The starting design was an 89-residue minibinder, modelled with its first two helices lying against the helices of its target, a four helix bundle protein from unclassified Acidobacteriota. All structures and binding outcomes described here were computed, and none was measured.

Target sequence: MGEEAELLKARSMKFALDVCALIKQLPYEEPGPTVRRQLAKSSTSVAFNYRAACRGRSHAEYTAKIGVVAEESDETLGWLECIEAAKLISQTKLADLLQEAKELCAIFSASYGTARRKEGGNSR

Starting design: SEAEAADENGANLSPELVELLVGLAEAGQEEVEELAKNKKAKRSVKIAFFKIMLAFAEKMLKEFGGNPEVGKAAEKWREAARKYLKEAQ

The two are predicted to dock like this:
């Protein structure tokens, strides 16, 4: 486990905490409660599954877990984009977290692509 | 106001959010404790990580510490981060 992996674990945990704090600002009427629940689940899942990927005992286990991380980070980005489009939270409060979601999604998507290539790279 | 009711330092969190926040705090404490035991990790990396974790635990207490379960878990996380930051410095 490298230094970069330790810092990325911390970064994903910060992201989850920041999302959980942000969603307190969603309206009490629908779609607020639904978006709040989905975002709390998907953002914390990014953190939990990345931690699990780092603890995996095989490349296959890492690949499976990082695939989940990539999916959950994409879902989290998608919900934040919905908040932006529906103007449920002001842009000034959302902008930094939306950018972080984009960056994490890119990192984890690339990590998954790399992991898959190594898993299947010895066959035609 | 309605925002005050939702934001009152976490007193009225849904049970699902409480579970997720407690889980996050417990994972954070474990990460602090595991890195502290890692003899291969650079001291500078440990200090940076523990400072980050301390800040996160303090944010969780500020945002959600009114909930007794979240508050208790976040306090343990903060205590671990403080301890190992002090030891690493």
């Amino acid at each position: 486990m490298g230094e970069e992996a330790e810092l990325l674990k911390a970064r994903s945990m910060k992201f989850a905490l920041d999302v959980c704090a942000l969603i307190k600002q969603l309206p009490y009427e629908e779609p607020g409660p639904t978006v709040r629940r989905q975002l709390a689940k998907s953002s914390t899942s990014v953190a939990f599954n990345y931690r699990a990927a780092c603890r995996g005992r095989s490349h296959a286990e890492y690949t499976a877990k990082i695939g989940v991380v990539a999916e959950e980070s994409d879902e989290t980005l998608g919900w934040l984009e919905c908040i932006e489009a529906a103007k449920l939270i002001s842009q000034t409060k959302l902008a930094d977290l939306l950018q972080e979601a984009k960056e994490l999604c890119a990192i984890f998507s690339a990590s998954y692509g790399t992991a898959r290539r190594k898993e299947g790279g010895n066959s035609r | 106001s309605e925002a005050e009711a939702a934001d009152e330092n976490g007193a009225n969190l849904s049970p699902e959010l409480v579970e997720l926040l407690v889980g996050l705090a417990e994972a954070g404490q474990e990460e602090v404790e595991e890195l502290a035991k890692n003899k291969k990790a650079k001291r500078s990396v440990k200090i940076a990580f523990f400072k980050i974790m301390l800040a996160f635990a303090e944010k969780m207490l500020k945002e959600f510490g009114g909930n007794p379960e979240v508050g208790k878990a976040a306090e343990k996380w903060r205590e671990a981060a403080r301890k190992y930051l002090k030891e690493a410095q």

On the binder's first helix, Leu20, Leu21 and Leu24 covered a largely nonpolar stretch of the target that included Met13, Leu17, Cys20, Ala40 and Phe48. Further along, binder Glu30, Glu31 and Glu34 formed salt bridges with a basic patch made of target Lys9, Arg51 and Arg55. The binder's second helix ran from Val45, beside target Glu3, to Glu63 and Phe64, beside target Lys24. This design served as the initial running best.

The first variant, p.Glu63Asn, was predicted to impair binding severely. Binder Glu63 had rested against target Ala21 and held target Lys24 through a salt bridge and a backbone hydrogen bond. Asparagine kept the backbone bond, but replaced the salt bridge with an ordinary hydrogen bond and lost touch with Ala21. Removing a negative charge from the neighbourhood of that lysine may have been the costly part.

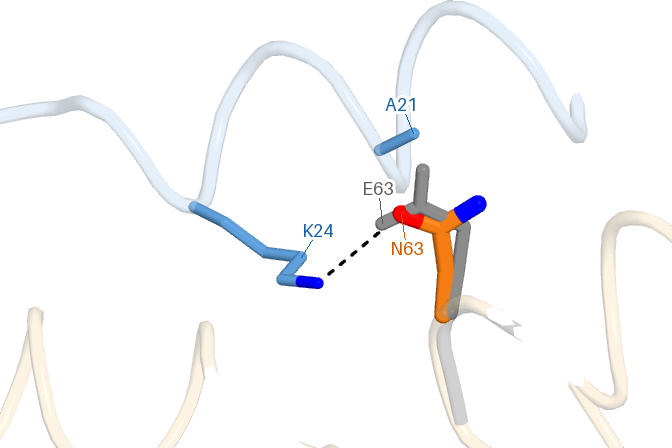
The p.Glu63Asn change, with the old side chain in gray, the new one in orange, and target Ala21 and Lys24 in blue. Here and below, any dashes link polar atoms that lie close in one sampled model; the description keeps to bonds found in a majority of the models.

In the binder's opening loop, p.Ala6Trp was predicted to be tolerated. Alanine had made a backbone hydrogen bond to target Tyr28, whereas tryptophan laid its rings against target Lys24, Tyr28 and Arg36. Covering more surface at this spot brought no evident benefit, and the starting design remained the running best.

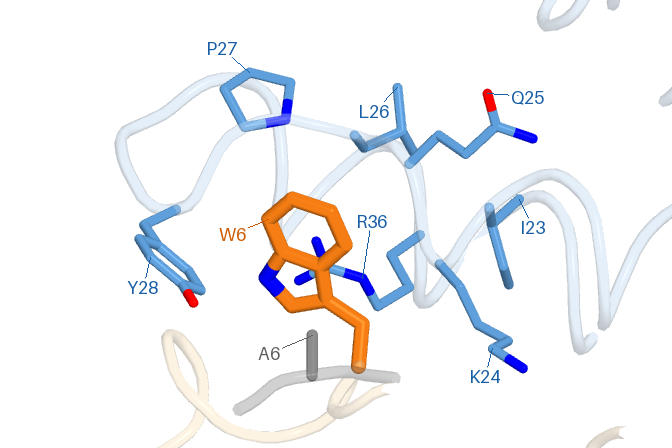
The p.Ala6Trp change beside target residues Ile23 through Tyr28, and Arg36.

The p.Gly28Val variant ranked about level with the running best. Glycine, in the binder's first helix, had only grazed target Met13, and valine made fuller contact. Its neighbours shifted too: binder Met53 and Trp77 lost Met13 while Phe56 gained it, binder Leu24 lost target Ala16, and binder Ile52 reached target Ala10. The added bulk seemed mainly to redistribute the packing, and the change was not kept.

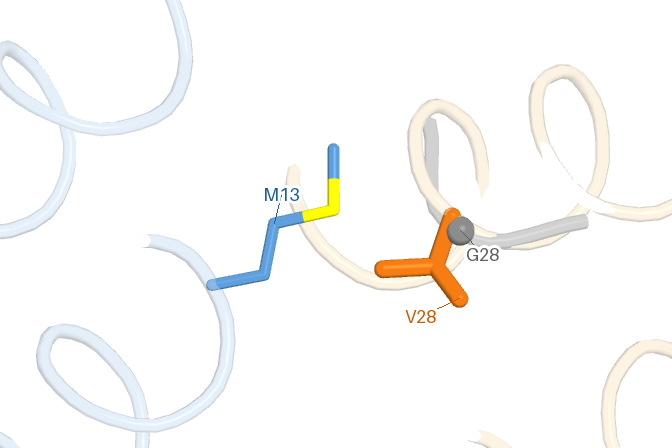
The p.Gly28Val change next to target Met13.

With p.Ala48Arg, the design became more likely to bind, by the model. Alanine at this point on the binder's second helix had made no lasting contact with the target. Arginine reached across to form a salt bridge with target Glu3 and to lie against target Leu7. Its long hydrocarbon stem and charged tip plausibly suited a site where a nonpolar residue sat beside an acidic one. This variant became the running best.

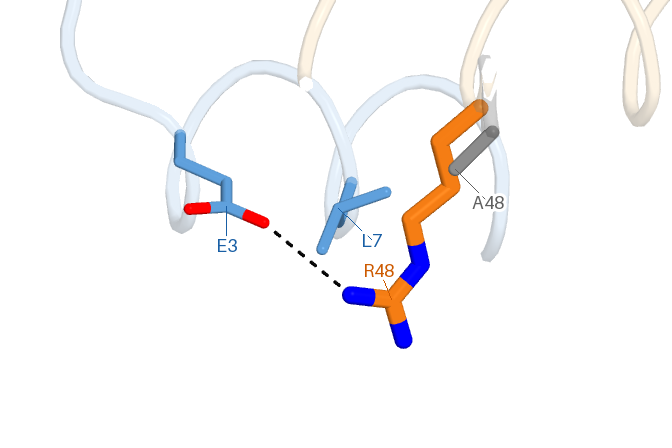
The p.Ala48Arg change with target Glu3 and Leu7.

Made on that new background, p.Glu31Gln ranked lower. Binder Glu31 had formed salt bridges with target Lys9, Arg51 and Arg55, although it also sat near the like charge of target Glu6. Glutamine, similar in shape but neutral, retained only the packing against Arg51. Elsewhere, binder Phe49 and Met53 lost target Ala10 and Met13, respectively. Attraction to the basic patch apparently outweighed any repulsion from Glu6, and the glutamate stayed.

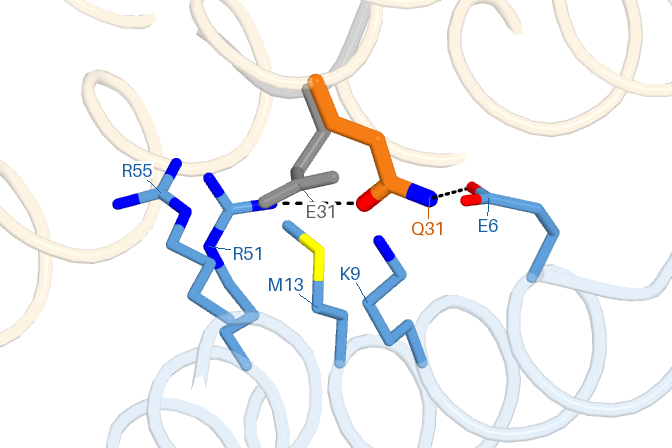
The p.Glu31Gln change among target Glu6, Lys9, Met13, Arg51 and Arg55.

Predicted binding was essentially unchanged by p.Phe49Asn. The binder's phenylalanine had leaned on target Glu6 and Ala10, while asparagine found no consistent partner. Binder Glu31 and Val45 also lost some packing, and binder Lys59 settled against target Asp18. The contacts did not readily explain why these losses cost so little. The running best kept Phe49.

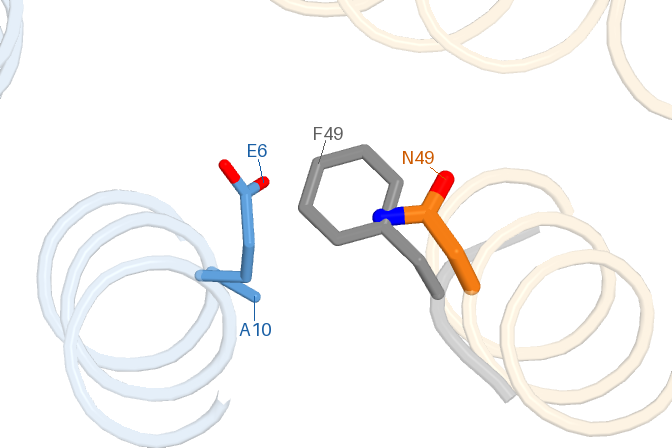
The p.Phe49Asn change with target Glu6 and Ala10.

Back on the first helix, p.Leu20Val was predicted to be damaging. Binder Leu20 had touched target Ala40 and Lys41; valine touched Ala40 and Thr44 instead, and binder Ala27 picked up target Phe48. Valine is shorter, branches close to the backbone and is less at home in a helix, so it may have filled this space less well. Leucine was retained.

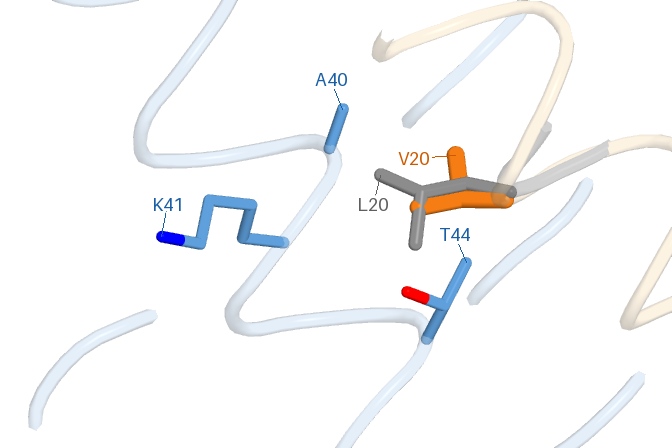
The p.Leu20Val change facing target Ala40, Lys41 and Thr44.

The p.Glu16Arg variant ranked far lower than the running best. Binder Glu16 had lain against target Arg37, and the arginine that replaced it lost this contact and brought a positive charge close to target Lys41. Repulsion from a basic part of the target was the likely cause. Even without a salt bridge to break, a charge reversal can matter a great deal.

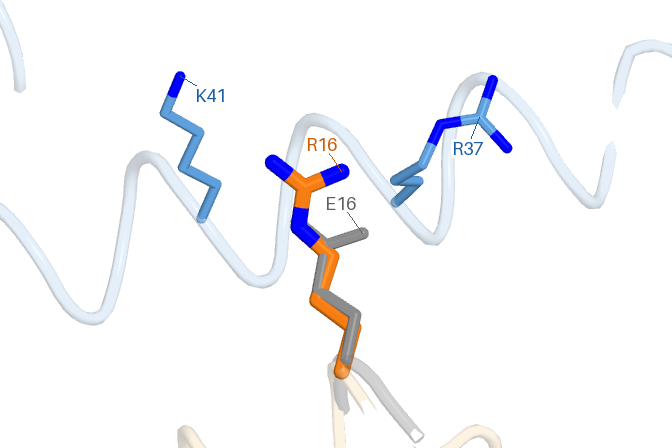
The p.Glu16Arg change near target Arg37 and Lys41.

Next came p.Glu63Asp, which was predicted to be tolerated. Aspartate preserved the backbone hydrogen bond to target Lys24 but lost the salt bridge and the contact with target Ala21. Binder Phe56 gained target Leu17, while binder Phe49 lost target Ala10. Asparagine had given up the same salt bridge and fared much worse, albeit before Arg48 was added, which suggested that the negative charge mattered more than the exact pairing. Glu63 stayed in the running best.

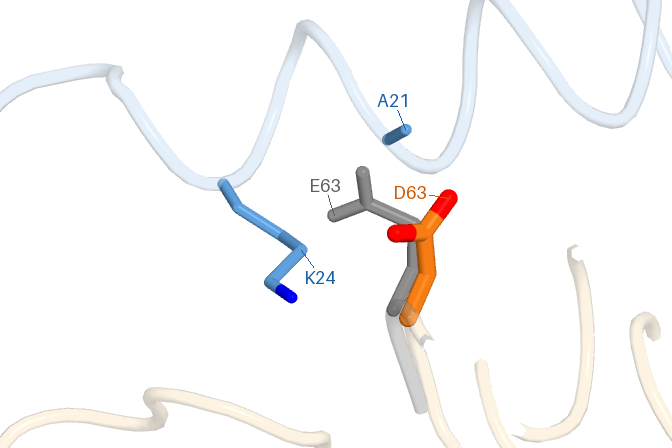
The p.Glu63Asp change beside target Ala21 and Lys24.

One position along, p.Phe64Ile made the design much less likely to bind, by the model. The ring of binder Phe64 had spanned target Leu17, Cys20, Ala21 and Lys24. With isoleucine, the binder could not be placed reliably on the target, so there were no new contacts to interpret. The broad aromatic ring may have anchored this end of the second helix, and it was retained.

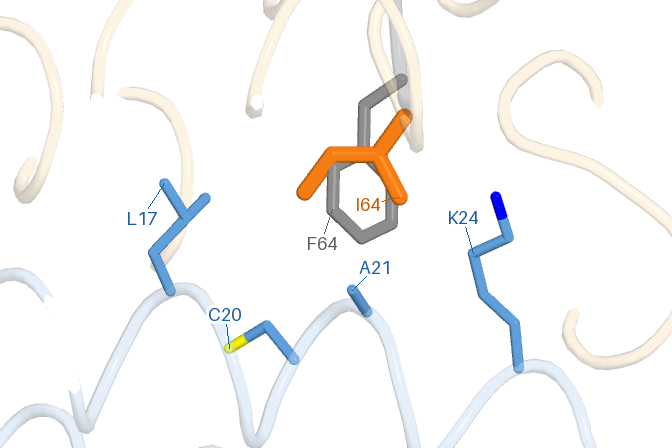
The p.Phe64Ile change with target Leu17, Cys20, Ala21 and Lys24.

The p.Arg48Ser change was predicted to impair binding. Serine gave up both the salt bridge to target Glu3 and the contact with target Leu7, leaving this binder position as unengaged as it had been with alanine. That supported the idea that a long, positively charged side chain was useful here, though it did not separate length from charge. Arg48 was carried forward.

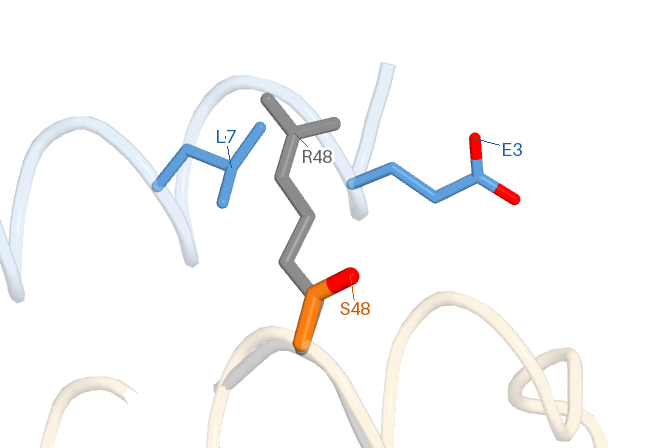
The p.Arg48Ser change opposite target Glu3 and Leu7.

A helical turn away, p.Val45Leu was predicted to be advantageous. Binder Val45 had contacted target Glu3 and Glu6, whereas leucine contacted Glu3 and reached target Leu7. The longer side chain probably helped by finding a nonpolar partner, and leucine's greater preference for helices may also have contributed. The running best now carried p.Val45Leu/p.Ala48Arg.

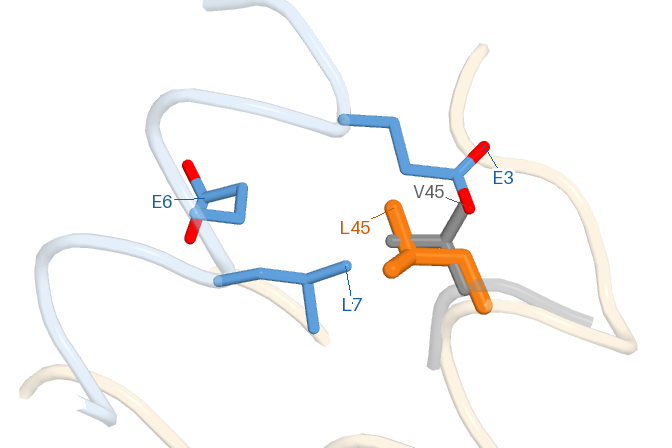
The p.Val45Leu change with target Glu3, Glu6 and Leu7.

Against this design, p.Ser14Glu ranked about the same. Serine, in a binder loop, had no persistent contact with the target, and glutamate only brushed target Arg36 and Arg37. The charges were complementary but formed no salt bridge, which may be why the ranking hardly moved. The change was left out.

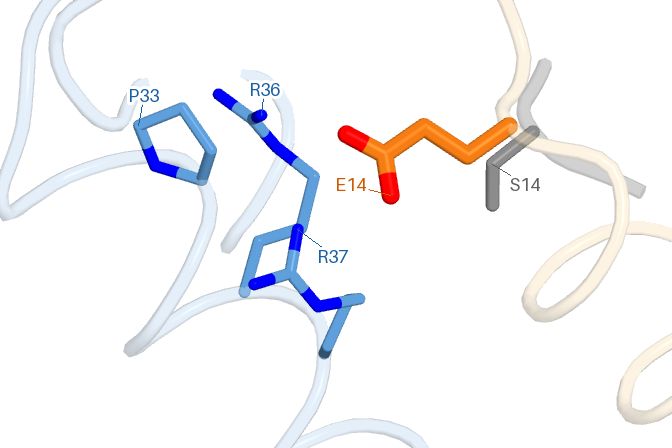
The p.Ser14Glu change near target Pro33, Arg36 and Arg37.

The p.Glu31Leu variant was less likely to bind, by the model. Leucine maintained the packing against target Lys9 and Arg51 and removed the like charge near target Glu6, which binder Leu35 now touched. It could not, however, replace the salt bridges to target Lys9, Arg51 and Arg55. With polar and nonpolar neutral replacements both ranking lower, the negative charge looked like the main contribution of Glu31, which remained in place.

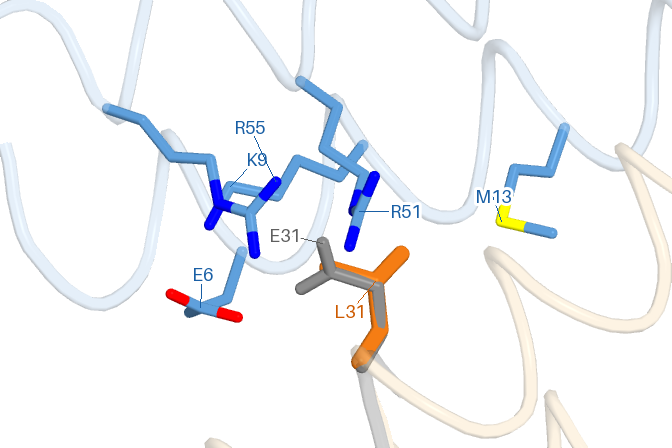
The p.Glu31Leu change among target Glu6, Lys9, Met13, Arg51 and Arg55.

On the same helix, p.Ala27Leu was predicted to be neutral. Binder Ala27 had touched target Arg51, and leucine extended that contact to target Met13 and Phe48. At the same time, binder Glu31 lost its salbridge-forming contact with target Arg55. The gain and the loss may have cancelled out, and the running best kept its alanine.

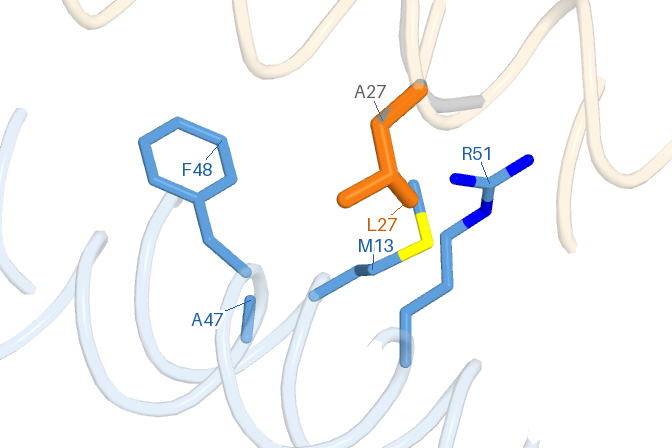
The p.Ala27Leu change facing target Met13, Ala47, Phe48 and Arg51.

Introducing p.Leu45Arg left the ranking about where it was. Arginine still lay against target Glu3, but traded leucine's contact with target Leu7 for a salt bridge to target Glu6. Binder Glu31 was no longer close to Glu6, and binder Phe49 lost target Ala10. This position seemed able to use either a nonpolar or a charged partner, given a side chain longer than valine. Leu45 was retained.

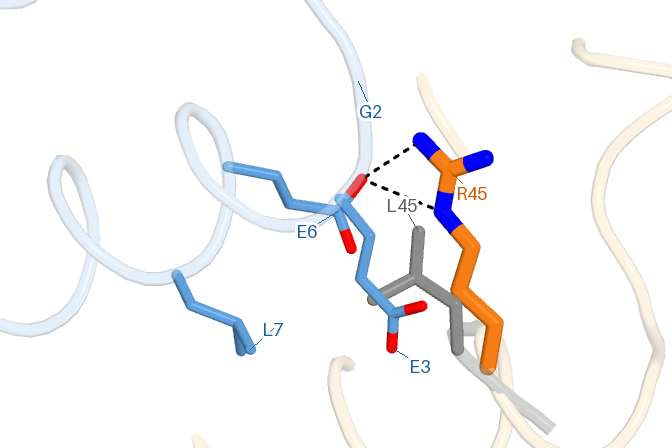
The p.Leu45Arg change with target Gly2, Glu3, Glu6 and Leu7.

The p.Phe64Leu change was predicted to be highly damaging. Leucine held on to target Lys24 but lost the ring's contacts with target Leu17, Cys20 and Ala21. Neighbouring binder Glu63 also lost its salbridge to Lys24, and a new contact between binder Glu16 and target Arg37 did not make up the difference. Since neither leucine nor isoleucine could stand in for phenylalanine, the site appeared to depend on the ring's size and flat shape as well as its hydrophobicity.

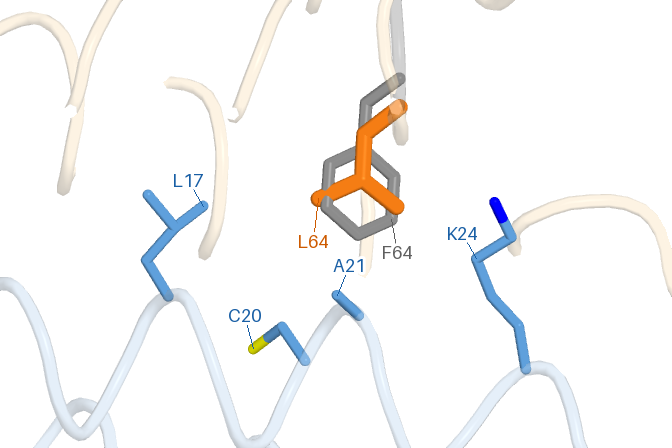
The p.Phe64Leu change beside target Leu17, Cys20, Ala21 and Lys24.

In the opening loop, p.Asp7Glu was predicted to be tolerated. Binder Asp7 had made only glancing contact with target Lys24, and glutamate made none that lasted. Binder Glu8 also lost a backbone hydrogen bond to that lysine. These loop contacts seemed to contribute little, and the running best was unchanged.

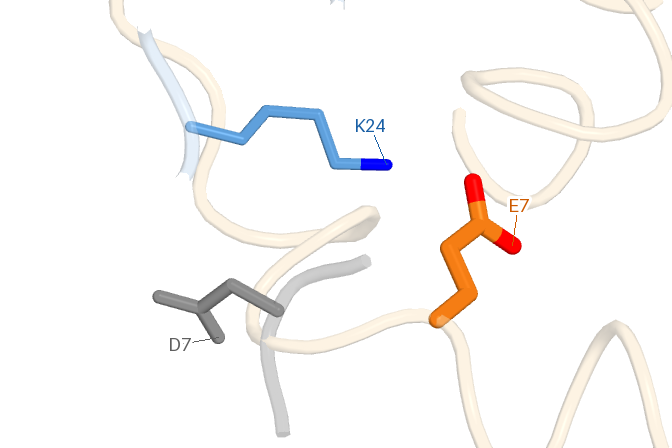
The p.Asp7Glu change near target Lys24, with the old binder superimposed on the new pose.

On the second helix, p.Phe56Asn was predicted to improve binding. Binder Phe56 had rested on target Ala10 and Lys14. Asparagine formed a hydrogen bond to the backbone of Ala10 while fitting against Lys14 and target Leu17. Around it, binder Ile52, Lys59 and Trp77 gained packing with target Ala10, Asp18 and Leu17, respectively, while binder Leu24 lost target Ala16 and binder Lys59 and Phe64 lost Leu17. The benefit may have come from the hydrogen bond, from neighbours settling around a smaller side chain, or from both. This variant became the running best.

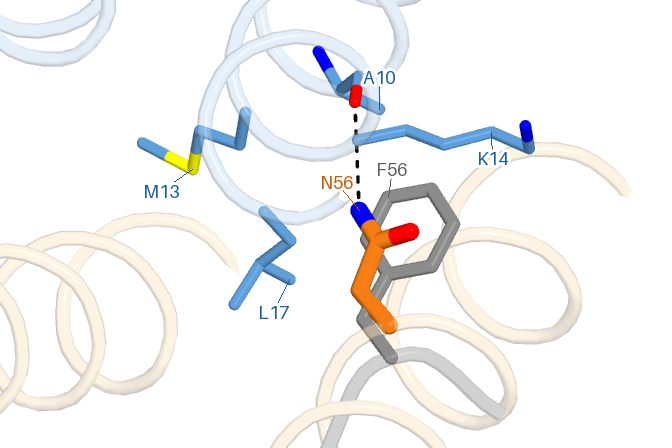
The p.Phe56Asn change with target Ala10, Met13, Lys14 and Leu17.

The best design overall was p.Val45Leu/p.Ala48Arg/p.Phe56Asn, with all three changes on the binder's second helix. It ranked far higher than the starting design, and its interface was predicted with confidence.

Final design: SEAEAADENGANLSPELVELLVGLAEAGQEEVEELAKNKKAKRSLKIRFFKIMLANAEKMLKEFGGNPEVGKAAEKWREAARKYLKEAQ

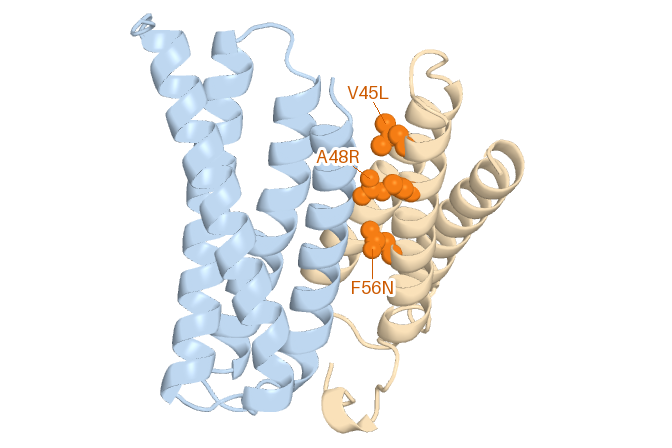
The whole final complex, with the target in pale blue, the binder in pale orange and the side chains of p.Val45Leu/p.Ala48Arg/p.Phe56Asn as orange spheres.

Against this target, the predictions favored a nonpolar centre bordered by well-matched charges. In the final model, binder Leu21, Leu24, Met53, Met60 and Trp77 covered the surface around target Met13, Leu17 and Cys20, though none of these binder positions was varied. Among those that were, position 64 strongly favored phenylalanine against target Cys20 and Lys24, and position 20 favored leucine over valine beside target Ala40. Negative charge was preferred at binder position 31, facing target Lys9, Arg51 and Arg55; at position 63, where either acidic residue served beside target Lys24; and, at least over arginine, at position 16.

Near target Glu3, Glu6 and Leu7, the predictions favored reach: leucine or arginine at binder position 45, and arginine at 48, which kept its Leu7 contact in the final model though not its salt bridge. At binder position 56, a small polar side chain able to bond to the target backbone was preferred to a ring. Extra bulk at binder positions 6, 27 and 28 brought no predicted gain. The changes to avoid, by the model, were replacing the binder's Phe64 with a smaller aliphatic residue, shortening Leu20 or Arg48, neutralizing Glu31 or Glu63, and placing a positive charge at position 16, next to the target's Arg37 and Lys41.